Notes on antibody Fv design against ribosomal protein uS19c

The target is small ribosomal subunit protein uS19c.

Target sequence: MGRSLKKGPFVADSLLRKVEKQNATEDKSVIKTWSRSSTILPMMIGHTIAVHNGKVHIPVFLTEQMVGHKLGEFAPTRTFRGHIKDKKGTR

Starting Fv, with the heavy chain (HC) and light chain (LC) each numbered sequentially: VH: QVQLVQSGAEVKKPGASVKVSCKASGYTLIGSYIHWVRQAPGQGLEWMGRIMYSDGQIKYAPRLQDRVTMTRDTSTSTVYMELSSLRSEDTAVYYCARWLVVGGKHSSVWGQGTTVTVSS VL: DVVMTQSPLSLPVTLGQPASISCKSSQSLTNDKGNNYLNWFQQRPGQSPRRLIYKGEPDHSGVPDRFSGSGSGTDFTLKISRVEAEDVGVYYCMQNLHDPYTFGQGTRLEIK

Predicted complex (target, then binder):
């Protein structure tokens, strides 16, 4: 029973409750989640959410530029590119 | 910078109600609890309650819960505190405040305060 | 309600000297994870309060380095390493672990 509007963004209930609880006391503790499909909401900004990528939880510090994106976009799955230093042009 | 701008001073008679507004200037209150704190003349601070702007979840101080109502209007980025059945003891400066984590650090913003005077 | 007791209530200090304010709570302010839910506020004459310290850390609002907070459990201390003229005002501790949130009675810091 995730909290979402029928055509609005999805956020897992367990994630939402954890963020709301931390906002009550301004906790900075890392919040673990498996919900890669949850949308980053403005209320989450300033938190660090560790998103599971299939093997580990990747900590992601949430900024305003990330609002509207899904958490999974910032916790990529491991690939062979992790073994090679990538210098493809200027970033 | 984020500012909380409160409504102006009020003079009320005993038994009346007062409704104080607190508006975010140029910034959203999303992700924030807004707290209300009052200070009687020459006295310390008293926490009155908090409201979660996003979903309206409220906690009132038990001493005031029968007389205080907190609401928010998300279309105007405004929260309200209404105190009913006013007594002379309710004469105070009323503050709203936002406390939250920004950029990994604790951040607080306070309104300028609203003086409410209850006199016959 | 958690009772917050500050000492001293009046603190005259010579410019450039250190100052220390104690706050004791009637219940522990430390949660299961070791976080200390203790705030320090400063209220300069005629101004709104501002937060100096929360959970032992300076607030993002530009708190000078001379302010620091320490303590755990029921005993907490705000320290000012070198008092300046702008530090005149009333200092309040507040707990926000237990509902309702409660303040200490305040410590008035004055330059003598």
């Amino acid at each position: 029973m995730g909290r979402s509007l029928k055509k609005g963004p999805f956020v897992a209930d367990s994630l939402l409750r954890k963020v709301e609880k931390q906002n009550a006391t301004e906790d900075k503790s890392v919040i673990k989640t498996w919900s890669r499909s949850s949308t980053i909401l403005p209320m989450m900004i300033g938190h660090t959410i560790a998103v599971h990528n299939g093997k580990v939880h990747i900590p992601v510090f949430l900024t305003e530029q990330m609002v509207g994106h899904k958490l999974g976009e910032f916790a990529p799955t491991r690939t062979f590119r992790g073994h090679i230093k990538d210098k493809k042009g200027t970033r | 910078q984020v500012q909380l701008v409160q409504s102006g001073a009020e003079v009320k008679k005993p038994g009346a109600s007062v409704k104080v507004s607190c508006k975010a200037s140029g910034y959203t209150l999303i992700g924030s609890y807004i707290h209300w704190v009052r200070q009687a003349p020459g006295q310390g601070l008293e926490w009155m309650g908090r409201i979660m702007y996003s979903d309206g979840q409220i906690k009132y101080a038990p001493r005031l819960q029968d007389r205080v109502t907190m609401t928010r209007d998300t279309s105007t980025s405004t929260v309200y505190m209404e105190l009913s059945s006013l007594r002379s003891e309710d004469t105070a400066v009323y503050y709203c405040a936002r406390w939250l984590v920004v950029g990994g650090k604790h951040s607080s913003v306070w309104g300028q305060g609203t003086t409410v005077t209850v006199s016959s | 309600d958690v009772v917050m007791t500050q000492s001293p209530l009046s603190l005259p200090v010579t410019l450039g000297q250190p100052a220390s304010i104690s706050c004791k709570s009637s219940q522990s302010l430390t949660n299961d994870k070791g976080n200390n839910y203790l705030n320090w506020f400063q209220q300069r004459p005629g101004q709104s309060p501002r937060r100096l310290i929360y959970k032992g850390e300076p607030d993002h609002s530009g708190v000078p380095d001379r302010f620091s907070g320490s303590g755990s459990g029921t005993d907490f201390t705000l320290k000012i390493s070198r008092v300046e003229a702008e530090d005149v005002g009333v200092y309040y501790c507040m707990q926000n672990l237990h509902d309702p949130y409660t303040f200490g009675q305040g410590t008035r810091l004055e330059i003598k």

All structures and outcomes here are predictions from a structural model, and none has been verified by measurement.

The first mutant is HC D55→R/H106→K, which puts positive charges into CDR-H2 and CDR-H3. The starting design, which serves as the running best, cannot be placed reliably on the target, so its residues have no known partners. In the model, the variant looks like neither a better nor a worse binder than the running best. Its placement is just as uncertain, and the changes are dropped.

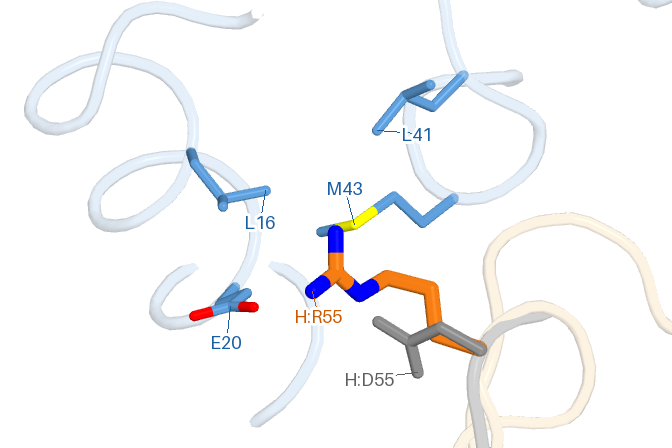
HC D55→R near target L16, E20, L41 and M43, with the old side chain gray, the new one orange and target residues blue. Here and below, any dashes link polar atoms that lie close in one sampled model; a bond that most other predictions lack is treated as absent in the text.

Next is HC G103→W/H106→T with LC Y54→S. A CDR-H3 glycine becomes a bulky aromatic, while a histidine in that loop and a framework tyrosine shrink to small hydroxyl residues. Against the target, this variant is predicted to perform worse than the running best. No dependable pose emerges, so the loss cannot be traced to a contact.

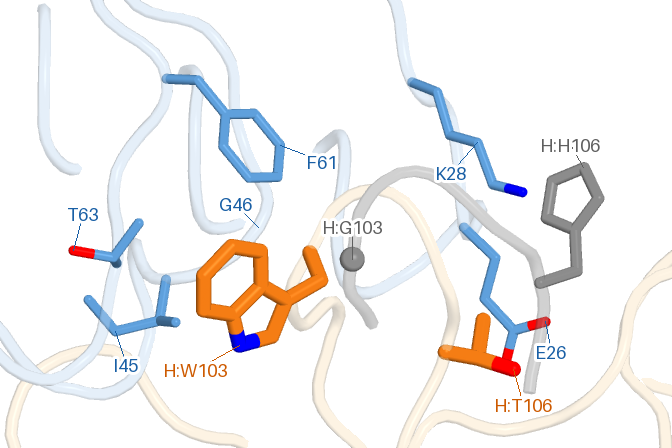
HC G103→W/H106→T with target E26, K28, I45, G46, F61 and T63.

HC I30→L/V101→R with LC N35→K swaps one aliphatic residue for another in CDR-H1 and adds basic side chains to CDR-H3 and CDR-L1. Flag on this mutant: possible no-op for predicted affinity. Its contacts can be read, however. HC L30 rests against target I45 and E64. HC R101 forms a salt bridge with target D27, and its backbone hydrogen bonds to those of target E26 and K28. LC K35 finds no lasting partner. The charge pairing is chemically sensible, but the set brings no net gain and is not kept.

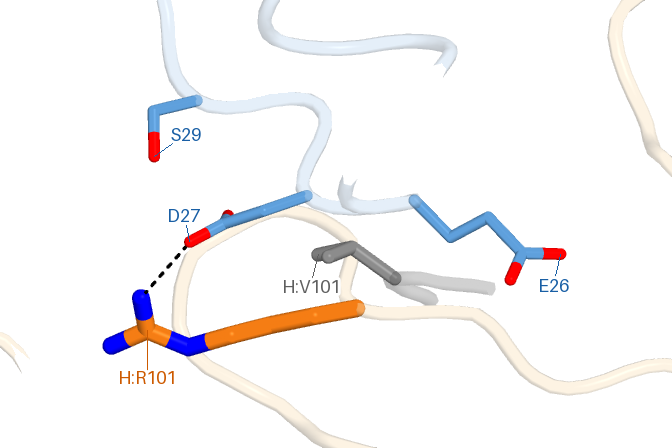
HC V101→R beside target E26, D27 and S29.

HC V101→K/G103→N, again made on the starting design, places a lysine and an amide in CDR-H3. The modelled variant looks like a worse binder than the running best. Its position on the target is unresolved, leaving no contacts to explain the result. Positive charge at HC 101 does not appear sufficient to settle the complex.

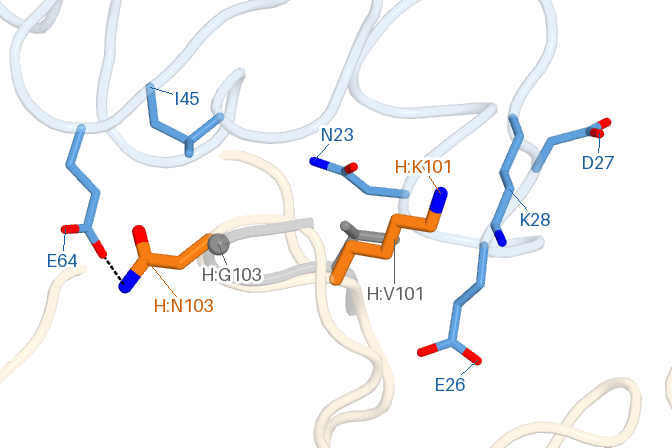
HC V101→K/G103→N with target N23, E26, D27, K28, I45 and E64.

HC W99→H/V101→L/S107→H stays within CDR-H3, replacing a tryptophan and a serine with histidines and lengthening the valine. Its computed performance against the target is worse than that of the running best. The model again fails to settle on a binding mode, and the effects of the changes cannot be separated.

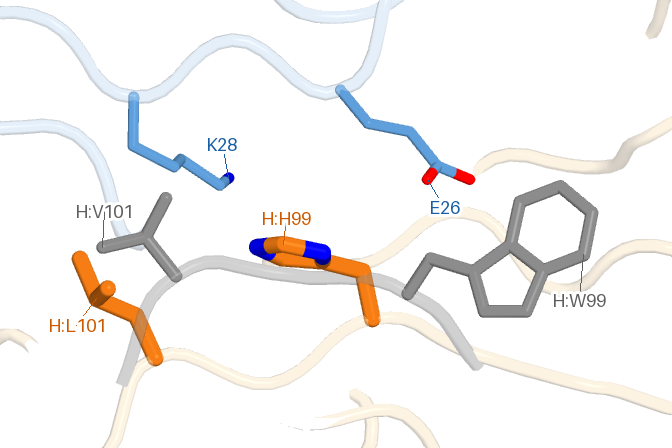
HC W99→H/V101→L near target E26 and K28.

HC G103→I with LC K55→H puts a branched side chain on the CDR-H3 glycine and replaces a CDR-L2 lysine with a mostly neutral ring. Flag on this pair: possible affinity loss in the prediction. There is no trustworthy pose from which to read a cause. Tryptophan, asparagine and isoleucine at HC 103 have all appeared in losing mutants, so the loop may need glycine's flexibility, though each came with other changes.

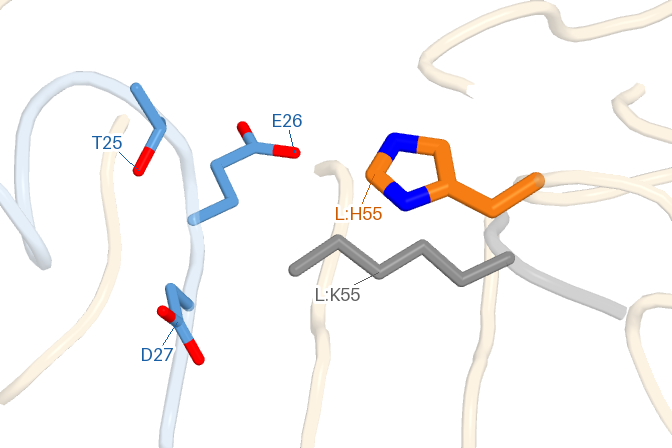
LC K55→H beside target T25, E26 and D27.

HC G31→N with LC Y54→W gives a CDR-H1 glycine a polar side chain and enlarges the framework aromatic. In the prediction, this variant looks like a worse binder than the running best. Its placement is too uncertain to say why, and the starting design remains the running best.

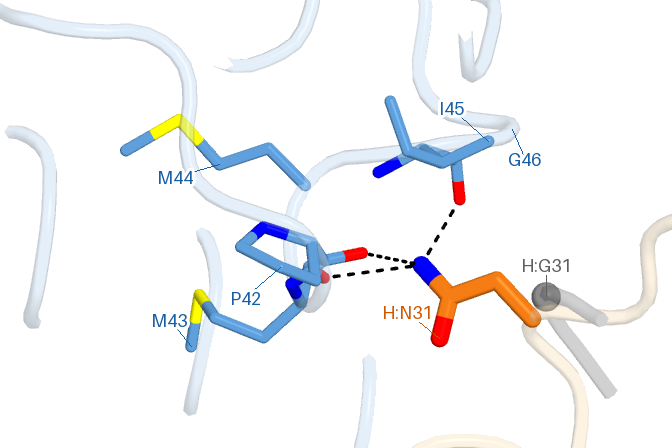
HC G31→N near target P42, M43, M44, I45 and G46.

HC D55→E/Q57→L with LC L97→K lengthens an acid in CDR-H2, makes a nearby amide hydrophobic, and puts a lysine into CDR-L3. Against the target, the variant is predicted to perform far better than the running best, and it takes a defined pose. HC E55 lies against target L41 and M43 and hydrogen bonds to the M43 backbone. HC L57 contacts target E20 and M43, while the backbone of LC K97 hydrogen bonds to target K21.

Glutamate's extra methylene plausibly lets it cover the hydrophobic patch while reaching the target backbone, and leucine is a natural partner for methionine. The LC K97 bond uses the main chain, so it says little about the value of lysine itself. No single change can take the credit, and all three are carried forward in the new running best.

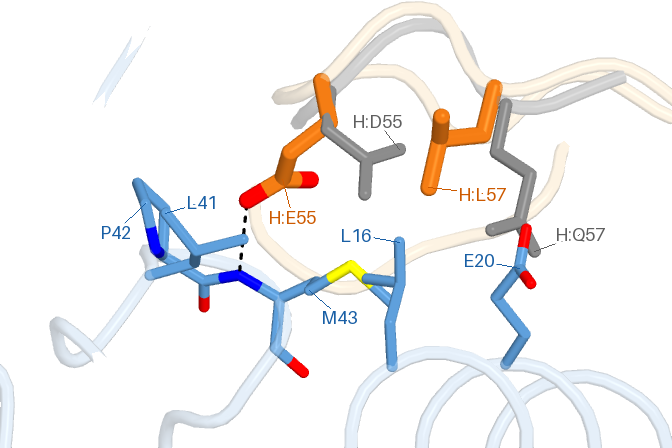
HC D55→E/Q57→L with target L16, E20, L41, P42 and M43.

On that background comes HC R50→Q with LC N35→Y/N96→I. HC R50, in CDR-H2, sits against target A24. LC N35 only grazes target D27, and LC N96, in CDR-L3, brushes target K21, A24 and T25. Flag on this mutant: possible large loss of predicted affinity. The defined pose disappears, so there are no new contacts to inspect. Altering two neighbours of target A24 together may spoil the fit around that helix, although the new tyrosine could also be responsible.

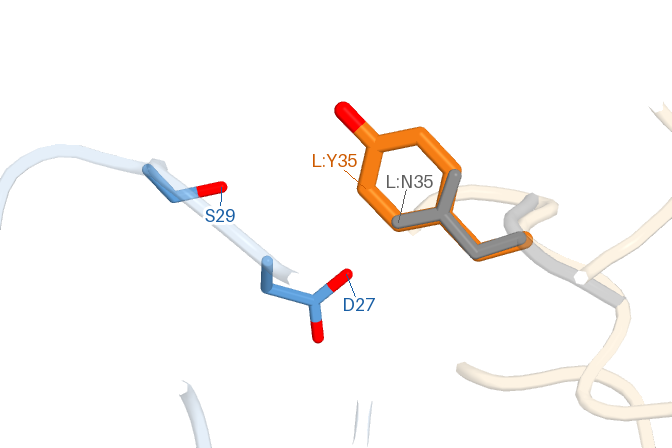
LC N35→Y near target D27 and S29.

HC I30→H with LC Y54→S changes residues facing two different parts of the target. HC I30 rests on target P42, while LC Y54 lies across target T25 and E26 and hydrogen bonds to the T25 backbone. The modelled variant looks like a far worse binder than the running best. HC H30 meets target I45 instead, and LC S54 keeps only a faint contact with target E26. HC E55 comes off target L41, and HC H106 off target E26.

New polar contacts appear, from HC Y33 and R50 to target E20 and from the HC L100 backbone to target E26, but they do not compensate. Serine is probably too short to replace either the tyrosine's ring or its hydrogen bond, though the histidine may share the blame.

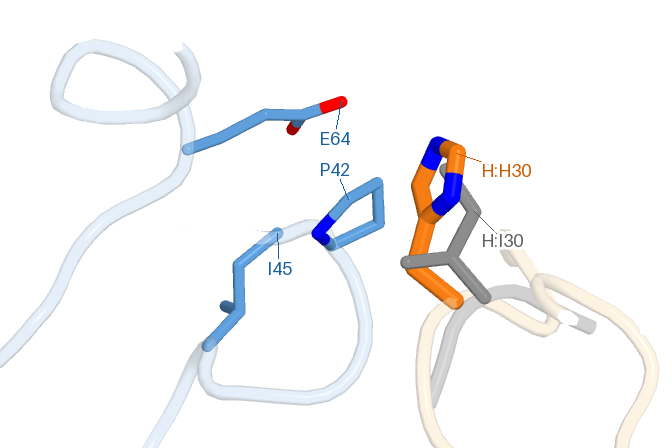
HC I30→H with target P42, I45 and E64.

The next mutant is HC Y33→R/E55→L with LC Y101→W. HC Y33, in CDR-H1, covers target N23 and A24, and HC E55 holds target L41 and M43. LC Y101, in CDR-L3, hydrogen bonds to the backbone of target A24. Against the target, computed performance is far worse than that of the running best, and the Fv can no longer be placed reliably. Leucine cannot make glutamate's hydrogen bond, and extra charge and bulk may fit poorly around target A24, but both explanations are inferred from the old contacts alone.

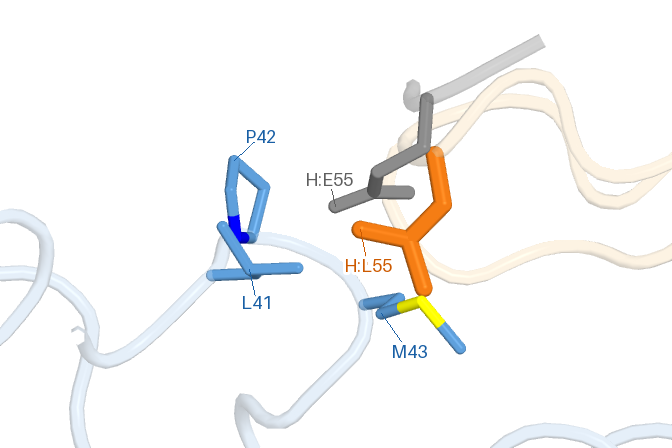
HC E55→L beside target L41, P42 and M43.

HC M52→L/L100→I/S107→K combines two conservative swaps with an added charge. HC M52, in CDR-H2, nestles against target N23 and M43, while HC L100 and S107 just reach target E26. Flag on this set: possible large drop in modelled affinity. HC L52 keeps target M43 but loses N23, HC I100 remains marginal, and HC K107 has no stable partner. LC K55 also loses a hydrogen bond to the target T25 backbone. Methionine's long, unbranched chain may span a gap that leucine cannot.

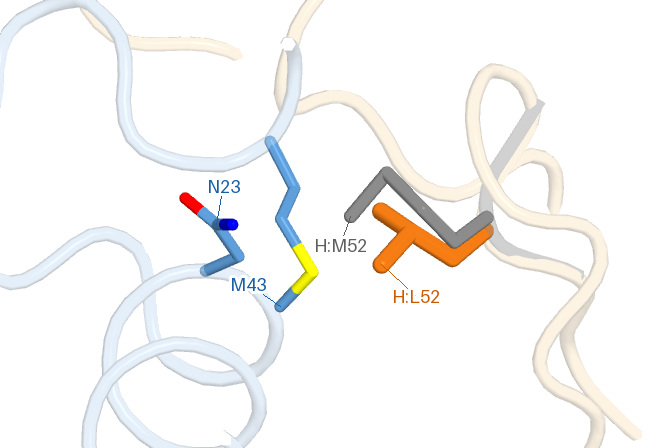
HC M52→L with target N23 and M43.

HC E55→D/L100→K with LC H60→D returns HC 55 to aspartate, shortening the side chain that contacts target L41 and M43. HC L100 skims target E26, and LC H60, in CDR-L2, has no consistent contact. In the model, the variant looks like a worse binder than the running best. HC D55 gives up the glutamate's contacts and sits near target E20, a like charge. HC K100 hydrogen bonds to target E26 through its backbone, and LC D60 stays unengaged.

Elsewhere, HC R50 leaves target A24, HC L57 leaves target M43, and LC K55 loses its bond to target T25. This supports the idea that length matters at HC 55, without isolating it.

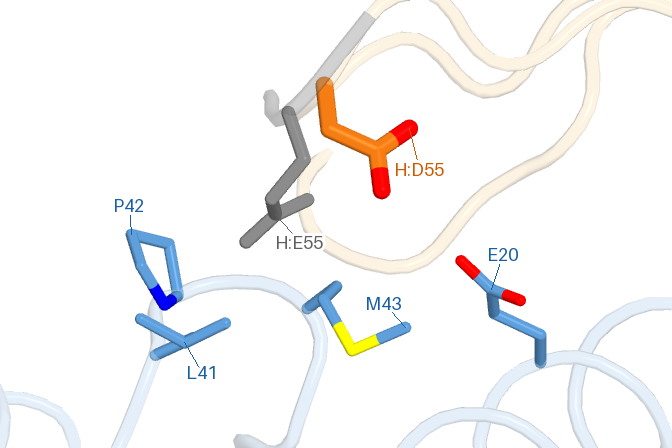
HC E55→D near target E20, L41, P42 and M43.

HC S32→H/M52→I/V101→H makes one change in each heavy-chain CDR. HC S32 has no regular partner, HC M52 spans target N23 and M43, and HC V101 leans on target E26 and K28. Against the target, the variant is expected to perform far worse than the running best. HC H32 adds no contact, and HC I52 retains only target M43. HC H101 touches target E26 and bonds to its backbone, but lets go of K28. HC H106 no longer rests on target E26, and the bond from LC K55 to target T25 is lost. Both branched replacements for HC M52 miss target N23, a plausible shared cause of their mutants' losses.

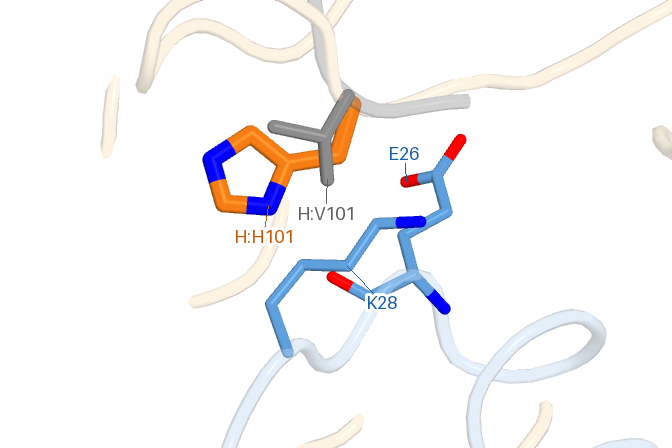
HC V101→H beside target E26 and K28.

HC L100→T with LC Y101→F makes a marginal neighbour of target E26 smaller and more polar, and removes the tyrosine hydroxyl that bonds to the target A24 backbone. Flag on this pair: possible gain in predicted affinity. HC T100 still only grazes target E26. LC F101 now presses against target A24, and LC N96 takes over hydrogen bonding to that residue's backbone, while LC K55 loses its bond to target T25.

The ring may suit the alanine's methyl group better, with a neighbouring amide keeping the backbone satisfied. The threonine could also help in ways the contacts do not show. Both changes join the running best.

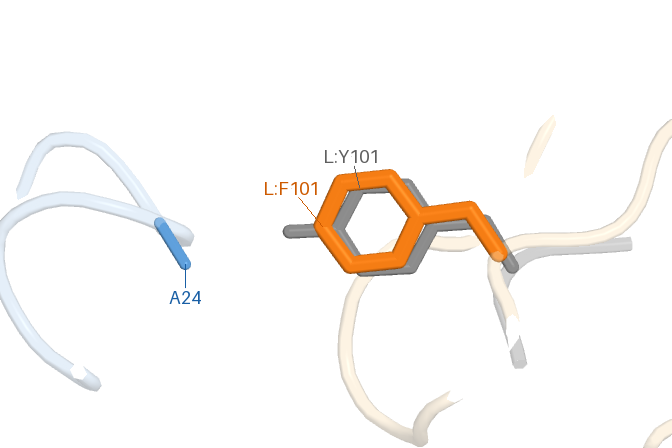
LC Y101→F next to target A24.

HC R50→F/H106→K with LC Y37→N is made on the updated design. HC R50 touches target A24, and HC H106 both rests on and hydrogen bonds to target E26. LC Y37, in CDR-L1, covers target T25 and D27 and hydrogen bonds to D27. The computed variant looks like a far worse binder than the running best. HC F50 still meets target A24, but HC K106 hardly reaches target E26, and LC N37 keeps only a trace of contact with target T25.

The Fv shifts as well. HC Y33 trades its contact with target A24 for a hydrogen bond to N23, HC E55 leaves target L41, and HC L57 leaves target M43. The histidine and tyrosine rings probably help anchor the acidic loop in a way that a flexible lysine and a short amide do not.

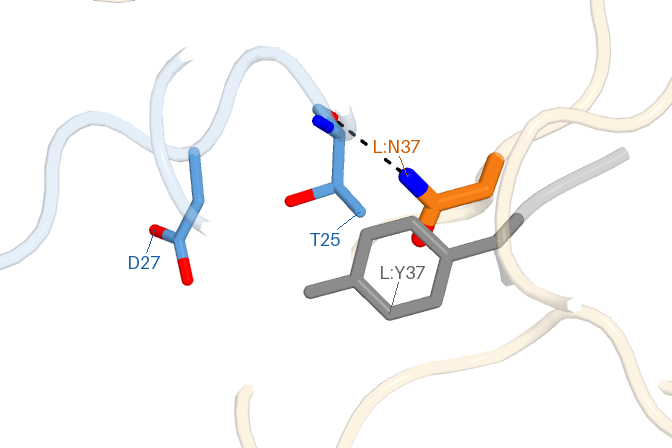
LC Y37→N with target T25 and D27.

The overall best design carries HC D55→E/Q57→L/L100→T and LC L97→K/Y101→F. It is predicted to bind far better than the starting Fv, and its interface is modelled with confidence.

Final sequence: VH: QVQLVQSGAEVKKPGASVKVSCKASGYTLIGSYIHWVRQAPGQGLEWMGRIMYSEGLIKYAPRLQDRVTMTRDTSTSTVYMELSSLRSEDTAVYYCARWTVVGGKHSSVWGQGTTVTVSS VL: DVVMTQSPLSLPVTLGQPASISCKSSQSLTNDKGNNYLNWFQQRPGQSPRRLIYKGEPDHSGVPDRFSGSGSGTDFTLKISRVEAEDVGVYYCMQNKHDPFTFGQGTRLEIK

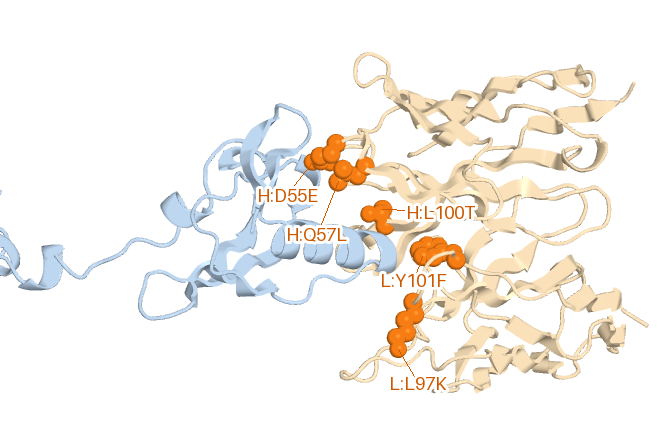
The final complex, with the target pale blue, the binder pale orange and side chains that differ from the start shown as orange spheres.

The predictions favor a binder that holds three parts of this target together, with the caution that no change was tested alone. On the hydrophobic stretch of target L41, P42 and M43, they favor reach and nonpolar surface: glutamate at HC 55 to pack and bond to the backbone, leucine at HC 57, and methionine at HC 52 to bridge across to target N23. HC I30 and S54 cover target P42.

Around target A24 in the helix, they favor close packing by HC Y33, HC R50 and LC F101, with the amide of LC N96 bonding to the target backbone and the main chain of LC K97 engaging target K21.

At target T25 and the acidic loop residues E26 and D27, they favor hydrogen-bonding rings backed by well-placed positive charges. HC H106, LC Y37 and LC Y54 supply the rings, LC R51 pairs with target E26, LC K55 pairs with target D27, and the compact HC V101 sits against target E26 and K28.

The predictions argue against shortening HC 55 or making it purely hydrophobic, branching HC 52, replacing HC R50 or G103, and swapping the rings at the acidic loop for small or flexible side chains. Extra positive charge in CDR-H3 is not favored for its own sake, since no mutant that adds it improves predicted binding.